The target is a nucleoside phosphorylase domain-containing protein from Campylobacterota.

Target sequence: MILCAGRNETFDFAKPVGVGLVESAITLTQYILEEKPAFLFFVGTAGSYGKFAPLDILLSHNASNIELAFLQDACYTPLQTTIEAKIPHVSRGTTHPLVNVNSSNYITTNEALAKKMLENDRDIENMEFFSILSVANHFNLPCSGLFVVTNYCNENAHDDFLKNHAKAKELITLHVEKNMKI

Starting nanobody, numbered sequentially along the chain: DVQLVESGGGSVQAGGSLRLSCAASGKGGIILIMGWFRQAPGKEREGVAAGETIDGLLYYADSVKGRFTVSLDNAENTVYLQMNSLKPEDTALYYCAALVVKRRSGGRHGSIDYWGQGTQVTVSS

Predicted starting complex, target first:
Amino acid sequence: MILCAGRNETFDFAKPVGVGLVESAITLTQYILEEKPAFLFFVGTAGSYGKFAPLDILLSHNASNIELAFLQDACYTPLQTTIEAKIPHVSRGTTHPLVNVNSSNYITTNEALAKKMLENDRDIENMEFFSILSVANHFNLPCSGLFVVTNYCNENAHDDFLKNHAKAKELITLHVEKNMKI
Amino acid sequence: DVQLVESGGGSVQAGGSLRLSCAASGKGGIILIMGWFRQAPGKEREGVAAGETIDGLLYYADSVKGRFTVSLDNAENTVYLQMNSLKPEDTALYYCAALVVKRRSGGRHGSIDYWGQGTQVTVSS
């Protein structure tokens, strides 16, 4: 089952799970219980914390939920904030870099906080992947993600997203189309 | 319709080797992910090895790491499972599975899971 966020990030080959941590976890759980898929693969766009440039194609099987308030010493959590796919289907020897994703219900627009995310070994952000991996691991399903960068996490994040979004969707589609034809 | 056909199963003594193959055929599509699953009698089906077809196989179950190797032949639309140092615990029905993307969906989804019928592997002590 190929998954996407939905809204502006739809693909003919992907099922929309909803935007953000709550909706995506609920919707994916329903899909798994109804359809009993063999594989999960998430595709989407991402914001870069600075290491990767717009239109870079990246793979991942690692996600965190690190809040910006944690980086500002304004909170703590008893929860485990990082998850690895129990069963990845992308790894070393890939054609694209393997990266660490941070997921939150908010988009980072502060460059100084984006730099702190890099210092915490987070490369990119999206709004779903932490929930996607959490659900996949709960059901013991193979799961990984493909991401195309649309923006740096700075004051221009929204404008750069709008500028690059159509090309990023095209690059995702081209990656899927390069696989084994039958 | 897409078909997955497994072959190469059989009986071998412990410490022996077998090579499974799974050939994909049928009407057009793109195989995004291929993998091997197994089911022993009275047990739940488990994943053995899986991966994206462009980048090769990425997962091995802990019980098979270092003994099993998967490889892909894009020209033949075939995935292989090389099984070395076989143990009696590896006795199972082995299934090929694939996630297929359809360019022209005549149905409701652009992607579908396909399963082979399975090939028996029996390892005797």

All structures and outcomes described here are computed predictions, not experimental measurements.

The first candidate, L99G, is strongly disfavored by the calculation. Leu99, in the binder's CDR3, packs against the target's Met1 and Phe39, and with glycine there the complex has no reliable predicted arrangement. Removing the side chain probably strips away an important hydrophobic anchor.

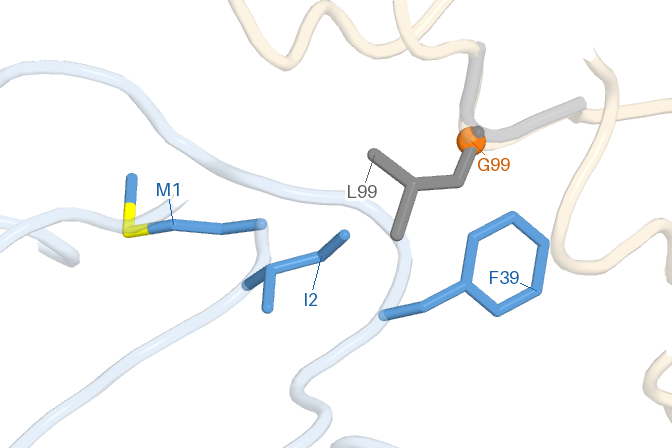
L99G beside target Met1, Ile2 and Phe39, with the old side chain in gray, the new one in orange and target residues in blue. Throughout, dashed lines are the polar contacts of just the one model drawn; only those that persist from model to model count as bonds in the text.

Pairing L99F with S111Y is also strongly disfavored. The binder's Ser111, another CDR3 residue, lies against target Ile2 and hydrogen-bonds to the backbone of Phe13. With aromatic rings at both positions, the binder again cannot be placed with confidence. Crowding is plausible, though either substitution could be responsible.

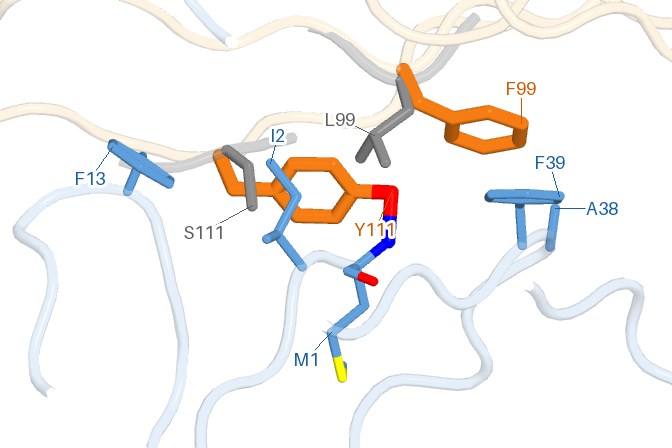
L99F and S111Y with target Met1, Ile2, Phe13, Ala38 and Phe39.

Next comes I54T, in CDR2, which the calculation favors. Ile54 packs against the target's Lys178 and Asn179, and its backbone hydrogen-bonds to Asn179. Threonine keeps that bond and adds others, to Asn179 and to the backbone of both residues. A small hydroxyl-bearing side chain appears to suit this polar stretch better than a hydrocarbon. This candidate becomes the running best.

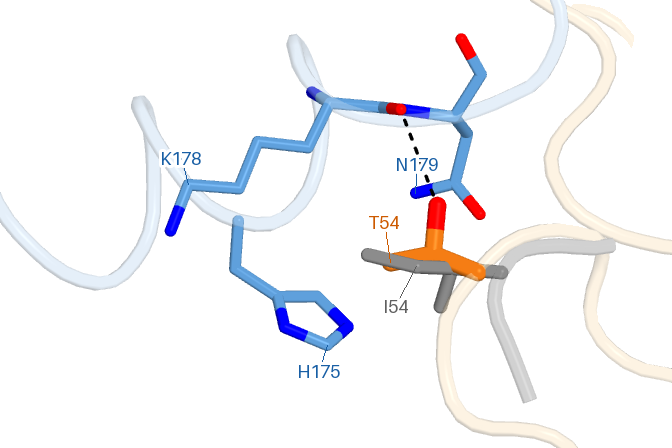
I54T with target His175, Lys178 and Asn179.

L99D, made on that new background, is strongly disfavored. Leucine here touches the target's Met1, Ile2 and Phe39. Aspartate still meets Phe39 and hydrogen-bonds to the Met1 backbone, but gives up the packing on Met1 and Ile2. That bond is probably poor payment for putting a charge in a hydrophobic patch.

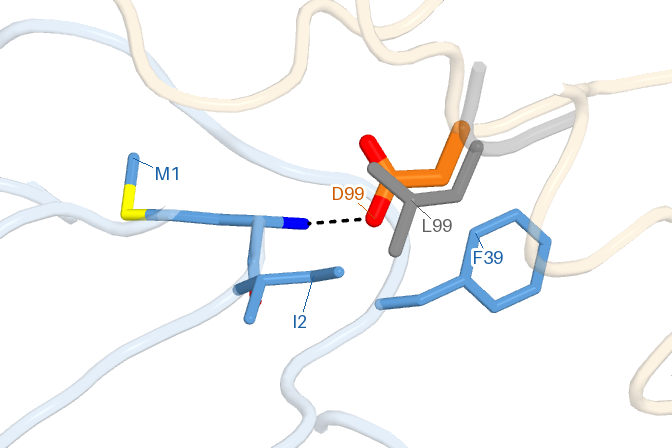
L99D with target Met1, Ile2 and Phe39.

The calculation strongly disfavors L57S with S111T. The binder's Leu57, in CDR2, rests on target His89 and Leu98, whereas serine only grazes the surface. Thr111 stays against target Ile2 but lacks the hydrogen bond that serine makes to its backbone in the running best. The binder's Thr54 also loses its bonds to the target backbone, so no single loss can be blamed.

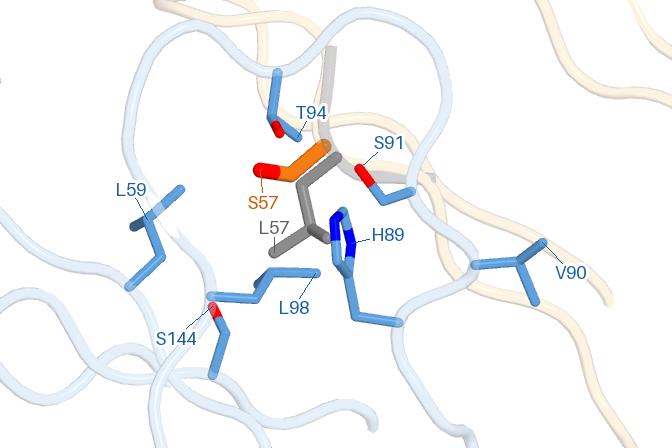
L57S with nearby target residues, including Leu59, His89, Thr94 and Leu98.

G35P together with G110D is strongly disfavored as well. In CDR1, Pro35 packs on target Phe39, which glycine only brushes, but the binder's Phe37 and Ala50 lose their contacts with target Ala38 and Phe39, respectively. In CDR3, Asp110 makes no lasting contact where glycine skims target Asp12 and Phe13. Proline may distort the strand, or aspartate may be repelled by Asp12.

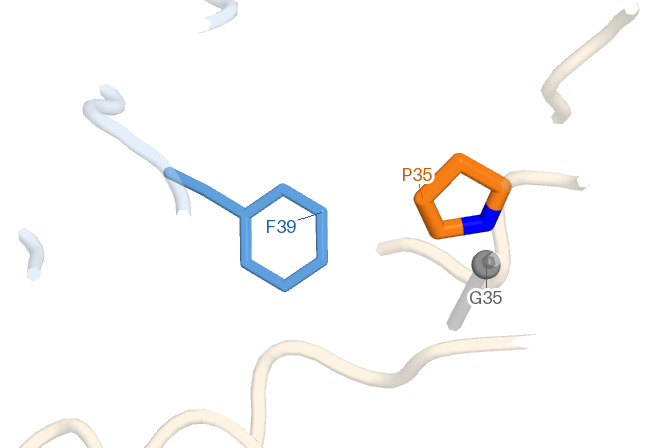
G35P beside target Phe39.

For E52Q with T53S, both in CDR2, the calculation shows no real preference. Gln52 keeps glutamate's packing on target Phe41 but drops its hydrogen bond to Ser144. Ser53 reproduces threonine's contacts with target Asn179 and Met180, suggesting that the methyl group is dispensable. The running best stays as it is.

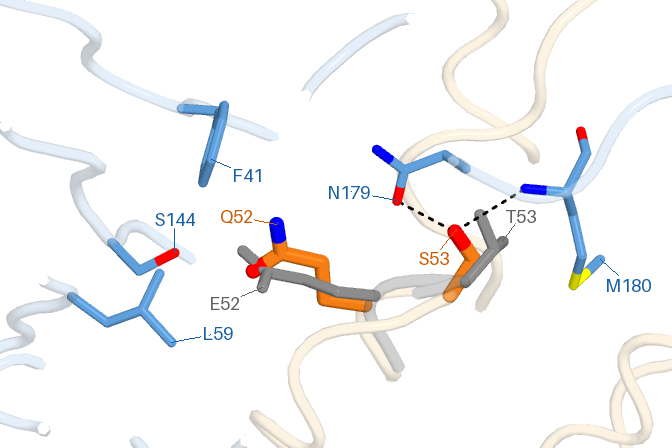
E52Q and T53S with target Phe41, Ser144, Asn179 and Met180.

The combination of I31Y and T54E is disfavored. Ile31, in CDR1, packs on the target's Met180 and Ile182 and pairs backbone to backbone with Met180. Tyrosine holds none of this, and the binder's Gly29 loses its backbone bond to Ile182. Glu54 lies against target Lys178 and Asn179 without threonine's hydrogen bonds. Both changes seem to loosen the hold on the target's C-terminal tail.

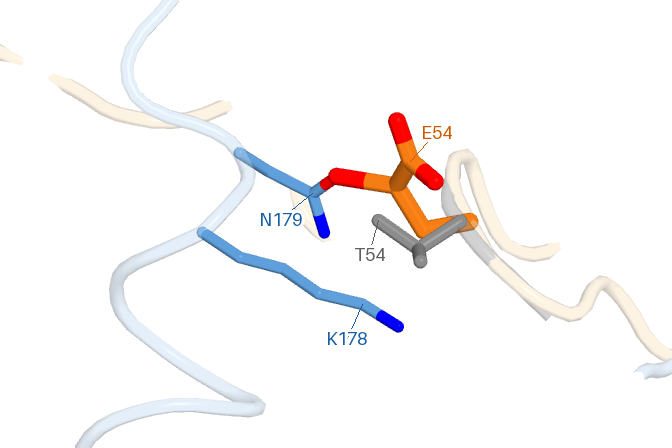
T54E with target Lys178 and Asn179.

I30S with H109R is favored by the calculation. In CDR1, Ile30 packs on target Glu177 and Asn179, while serine keeps the Glu177 contact and hydrogen-bonds to its backbone. In CDR3, Arg109 retains histidine's packing on target Asp12 and Phe13, adds a backbone hydrogen bond to Asp12 and forms a salt bridge with Glu177. Both suit this acidic region, though their shares of the gain are unknown. The pair is carried into the running best.

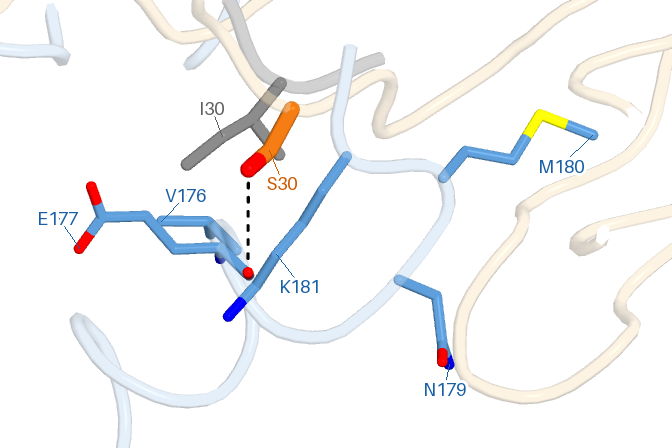
I30S with target residues Val176 through Lys181.

The calculation also favors R108N with I112N, both in CDR3. Arg108 only brushes target Asp12, Ile112 has no persistent target contact, and neither asparagine makes one. Elsewhere, the binder's Glu52 trades a hydrogen bond to target His175 for one to Ser144 and regains packing on Phe41. Contacts at the substituted positions do not explain the gain, which may be indirect. This becomes the running best.

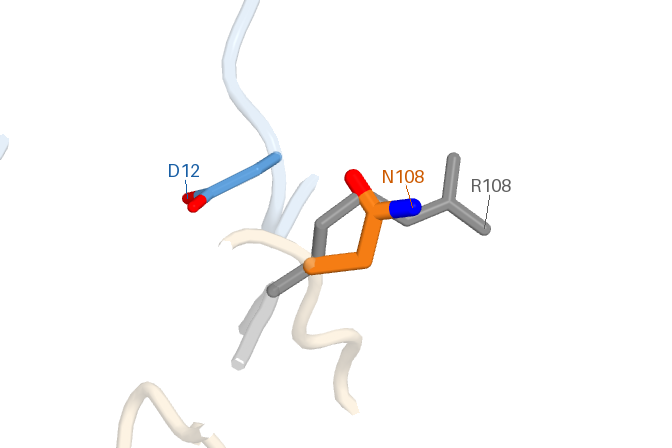
R108N beside target Asp12.

S30I combined with L58P is disfavored. Restoring isoleucine at binder position 30 recovers packing on target Asn179 but forfeits the bond to the Glu177 backbone. In CDR2, Leu58 makes a backbone-to-backbone hydrogen bond with target Val90, while proline, which has no amide hydrogen to donate, only grazes Ser91. Either lost bond could contribute.

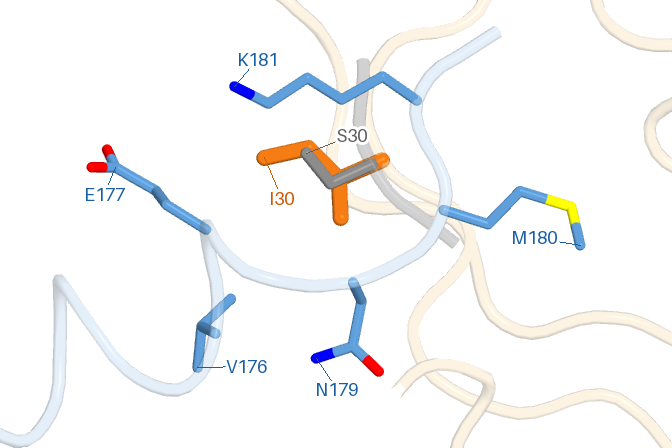
S30I with target residues Val176 through Lys181.

With S111A, the calculation is essentially indifferent. Alanine still packs on target Ile2 and loses the hydrogen bond to the Phe13 backbone, so the serine hydroxyl seems to add little. Given the tyrosine and threonine candidates, small size may matter more, although both carry a second substitution. The running best keeps serine.

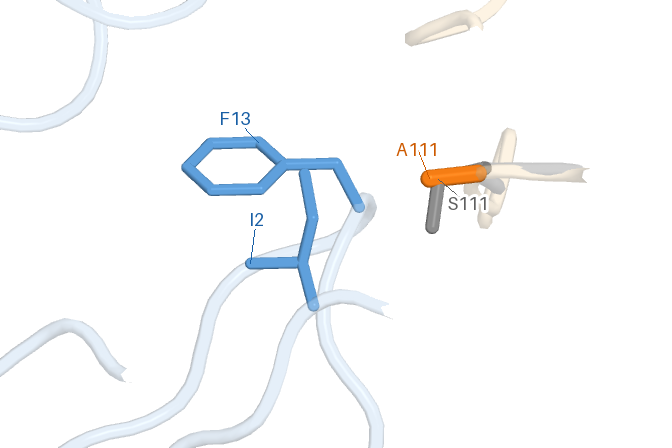
S111A with target Ile2 and Phe13.

G35I plus E52A is strongly disfavored. Ile35 reaches target Phe39 and Pro142, but the binder's Ala50 comes off Phe39, as it does with proline at 35. Ala52 gives up glutamate's contacts with target Phe41 and Ser144 and merely skims His89. Position 35 may have no room to spare, though the shortened side chain at 52 could equally explain the result.

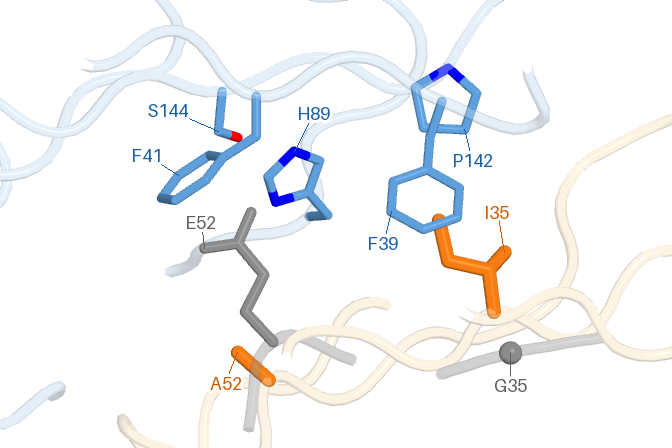
G35I and E52A with target Phe39, Phe41, His89, Pro142 and Ser144.

The calculation disfavors L57Q with G110F. Leu57 now sits on the target's Thr94 and Leu98. Glutamine leaves Leu98, packs on His89, Ser91 and Thr94, and hydrogen-bonds to His89, while the binder's Thr54 and Asp55 lose their backbone bonds to target Thr95. Phe110 engages target Asp12 and Phe13 no more than glycine does, so its ring brings no evident benefit.

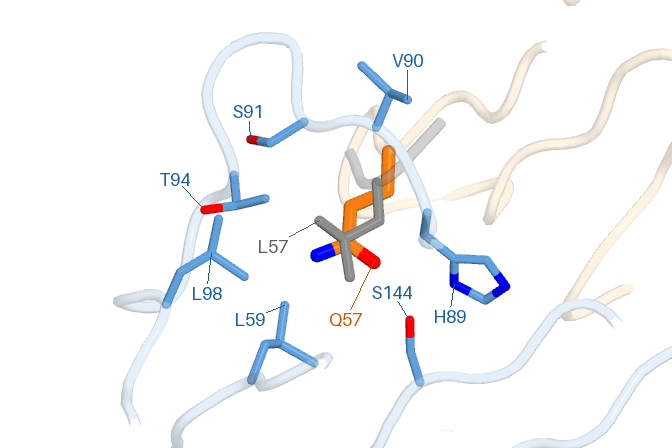
L57Q with nearby target residues, including His89, Ser91, Thr94 and Leu98.

L57I alone is neither favored nor disfavored. Isoleucine shifts from target Thr94 and Leu98 to Leu59 and His61. A medium-sized aliphatic side chain can apparently use either set of partners, and the running best retains leucine.

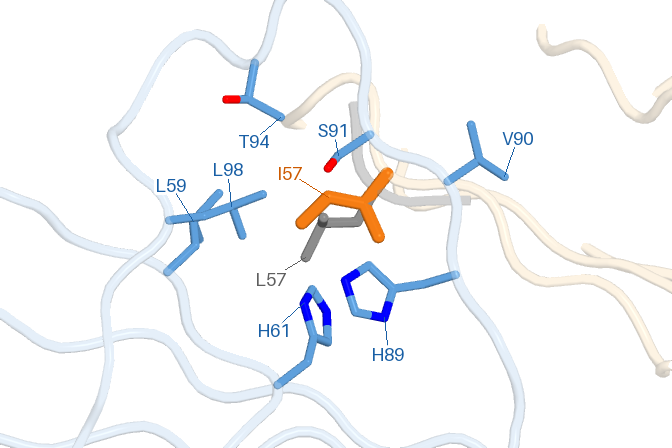
L57I with nearby target residues, including Leu59, His61, Thr94 and Leu98.

L57W with A98V is disfavored. Tryptophan keeps leucine's partners and spreads onto target Leu59, His61, His89, Val90 and Ser91, but the backbone bonds from the binder's Thr54 and Asp55 to target Thr95 disappear. In CDR3, Val98 only brushes target Phe39, as alanine does. The large ring may displace CDR2 despite its broader contact, although an effect of the valine cannot be excluded.

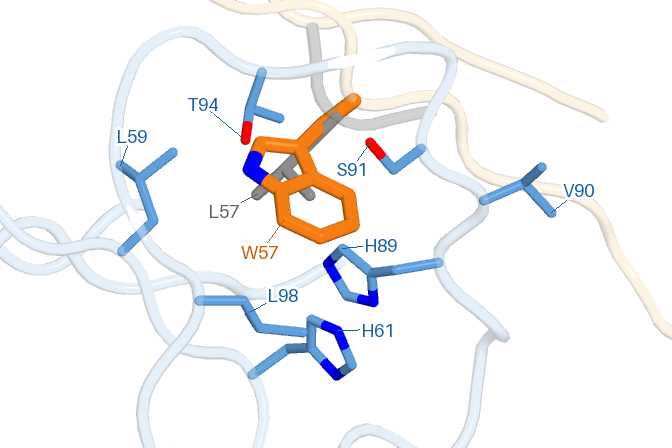
L57W with nearby target residues, including Leu59, His61, His89, Thr94 and Leu98.

On its own, R109F is disfavored by the calculation. In the running best, Arg109 forms salt bridges with target Asp12 and Glu177. Phenylalanine packs on Phe13 and Glu177 but cannot pair with a charge, and the binder's Arg104 loses its own salt bridge to Asp12. This suggests that the positive charge at 109 is useful in itself.

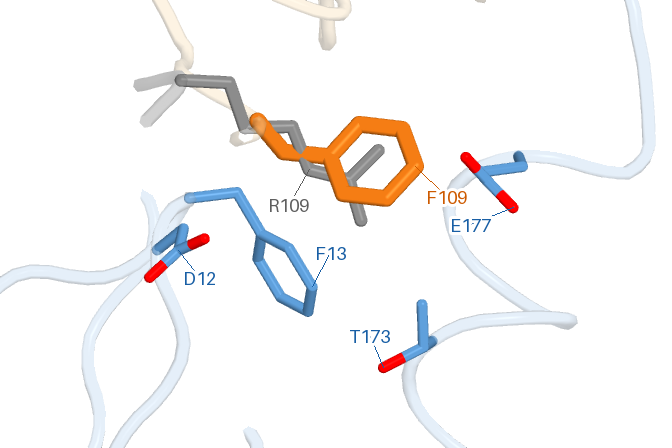
R109F with target Asp12, Phe13, Thr173 and Glu177.

The best design overall carries I30S, I54T, R108N, H109R and I112N. It is strongly favored over the starting nanobody, and its interface is predicted with confidence.

Final sequence: DVQLVESGGGSVQAGGSLRLSCAASGKGGSILIMGWFRQAPGKEREGVAAGETTDGLLYYADSVKGRFTVSLDNAENTVYLQMNSLKPEDTALYYCAALVVKRRSGGNRGSNDYWGQGTQVTVSS

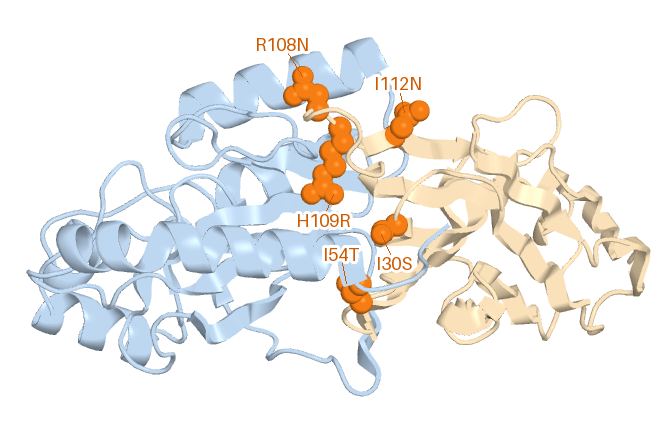
The final complex, with the target in pale blue, the binder in pale orange and side chains that differ from the start as orange spheres.

Against this target, the predictions favor a hydrophobic center with well-matched polar contacts around it. The target's Met1, Ile2, Phe39 and Phe41 form that center, covered by the binder's Leu32, Ile33 and Leu99. Leucine is the best residue tried at 99, where glycine and aspartate are each strongly disfavored. Nearby, serine or alanine serves at 111, and glycine is the safer choice at 35.

Along the target's C-terminal segment, the predictions favor threonine at binder position 54, near His175, Lys178 and Asn179. The preferred design also has serine at 30, bonding to the Glu177 backbone, and keeps Ile31 against Met180 and Ile182. The target's acidic Asp12 and Glu177 are best met by arginine at binder position 109. Asparagines at 108 and 112 are favored as a pair, without an evident contact to explain why.

In CDR2, the predictions support leucine or isoleucine at 57, a side chain at 52 long enough to reach target Phe41, and a backbone at 58 able to bond with target Val90. They argue against putting charge in the hydrophobic center and, less conclusively because those substitutions come in pairs, against prolines at 35 or 58 and extra bulk that gains local contact while the binder's existing hydrogen bonds and packing are lost.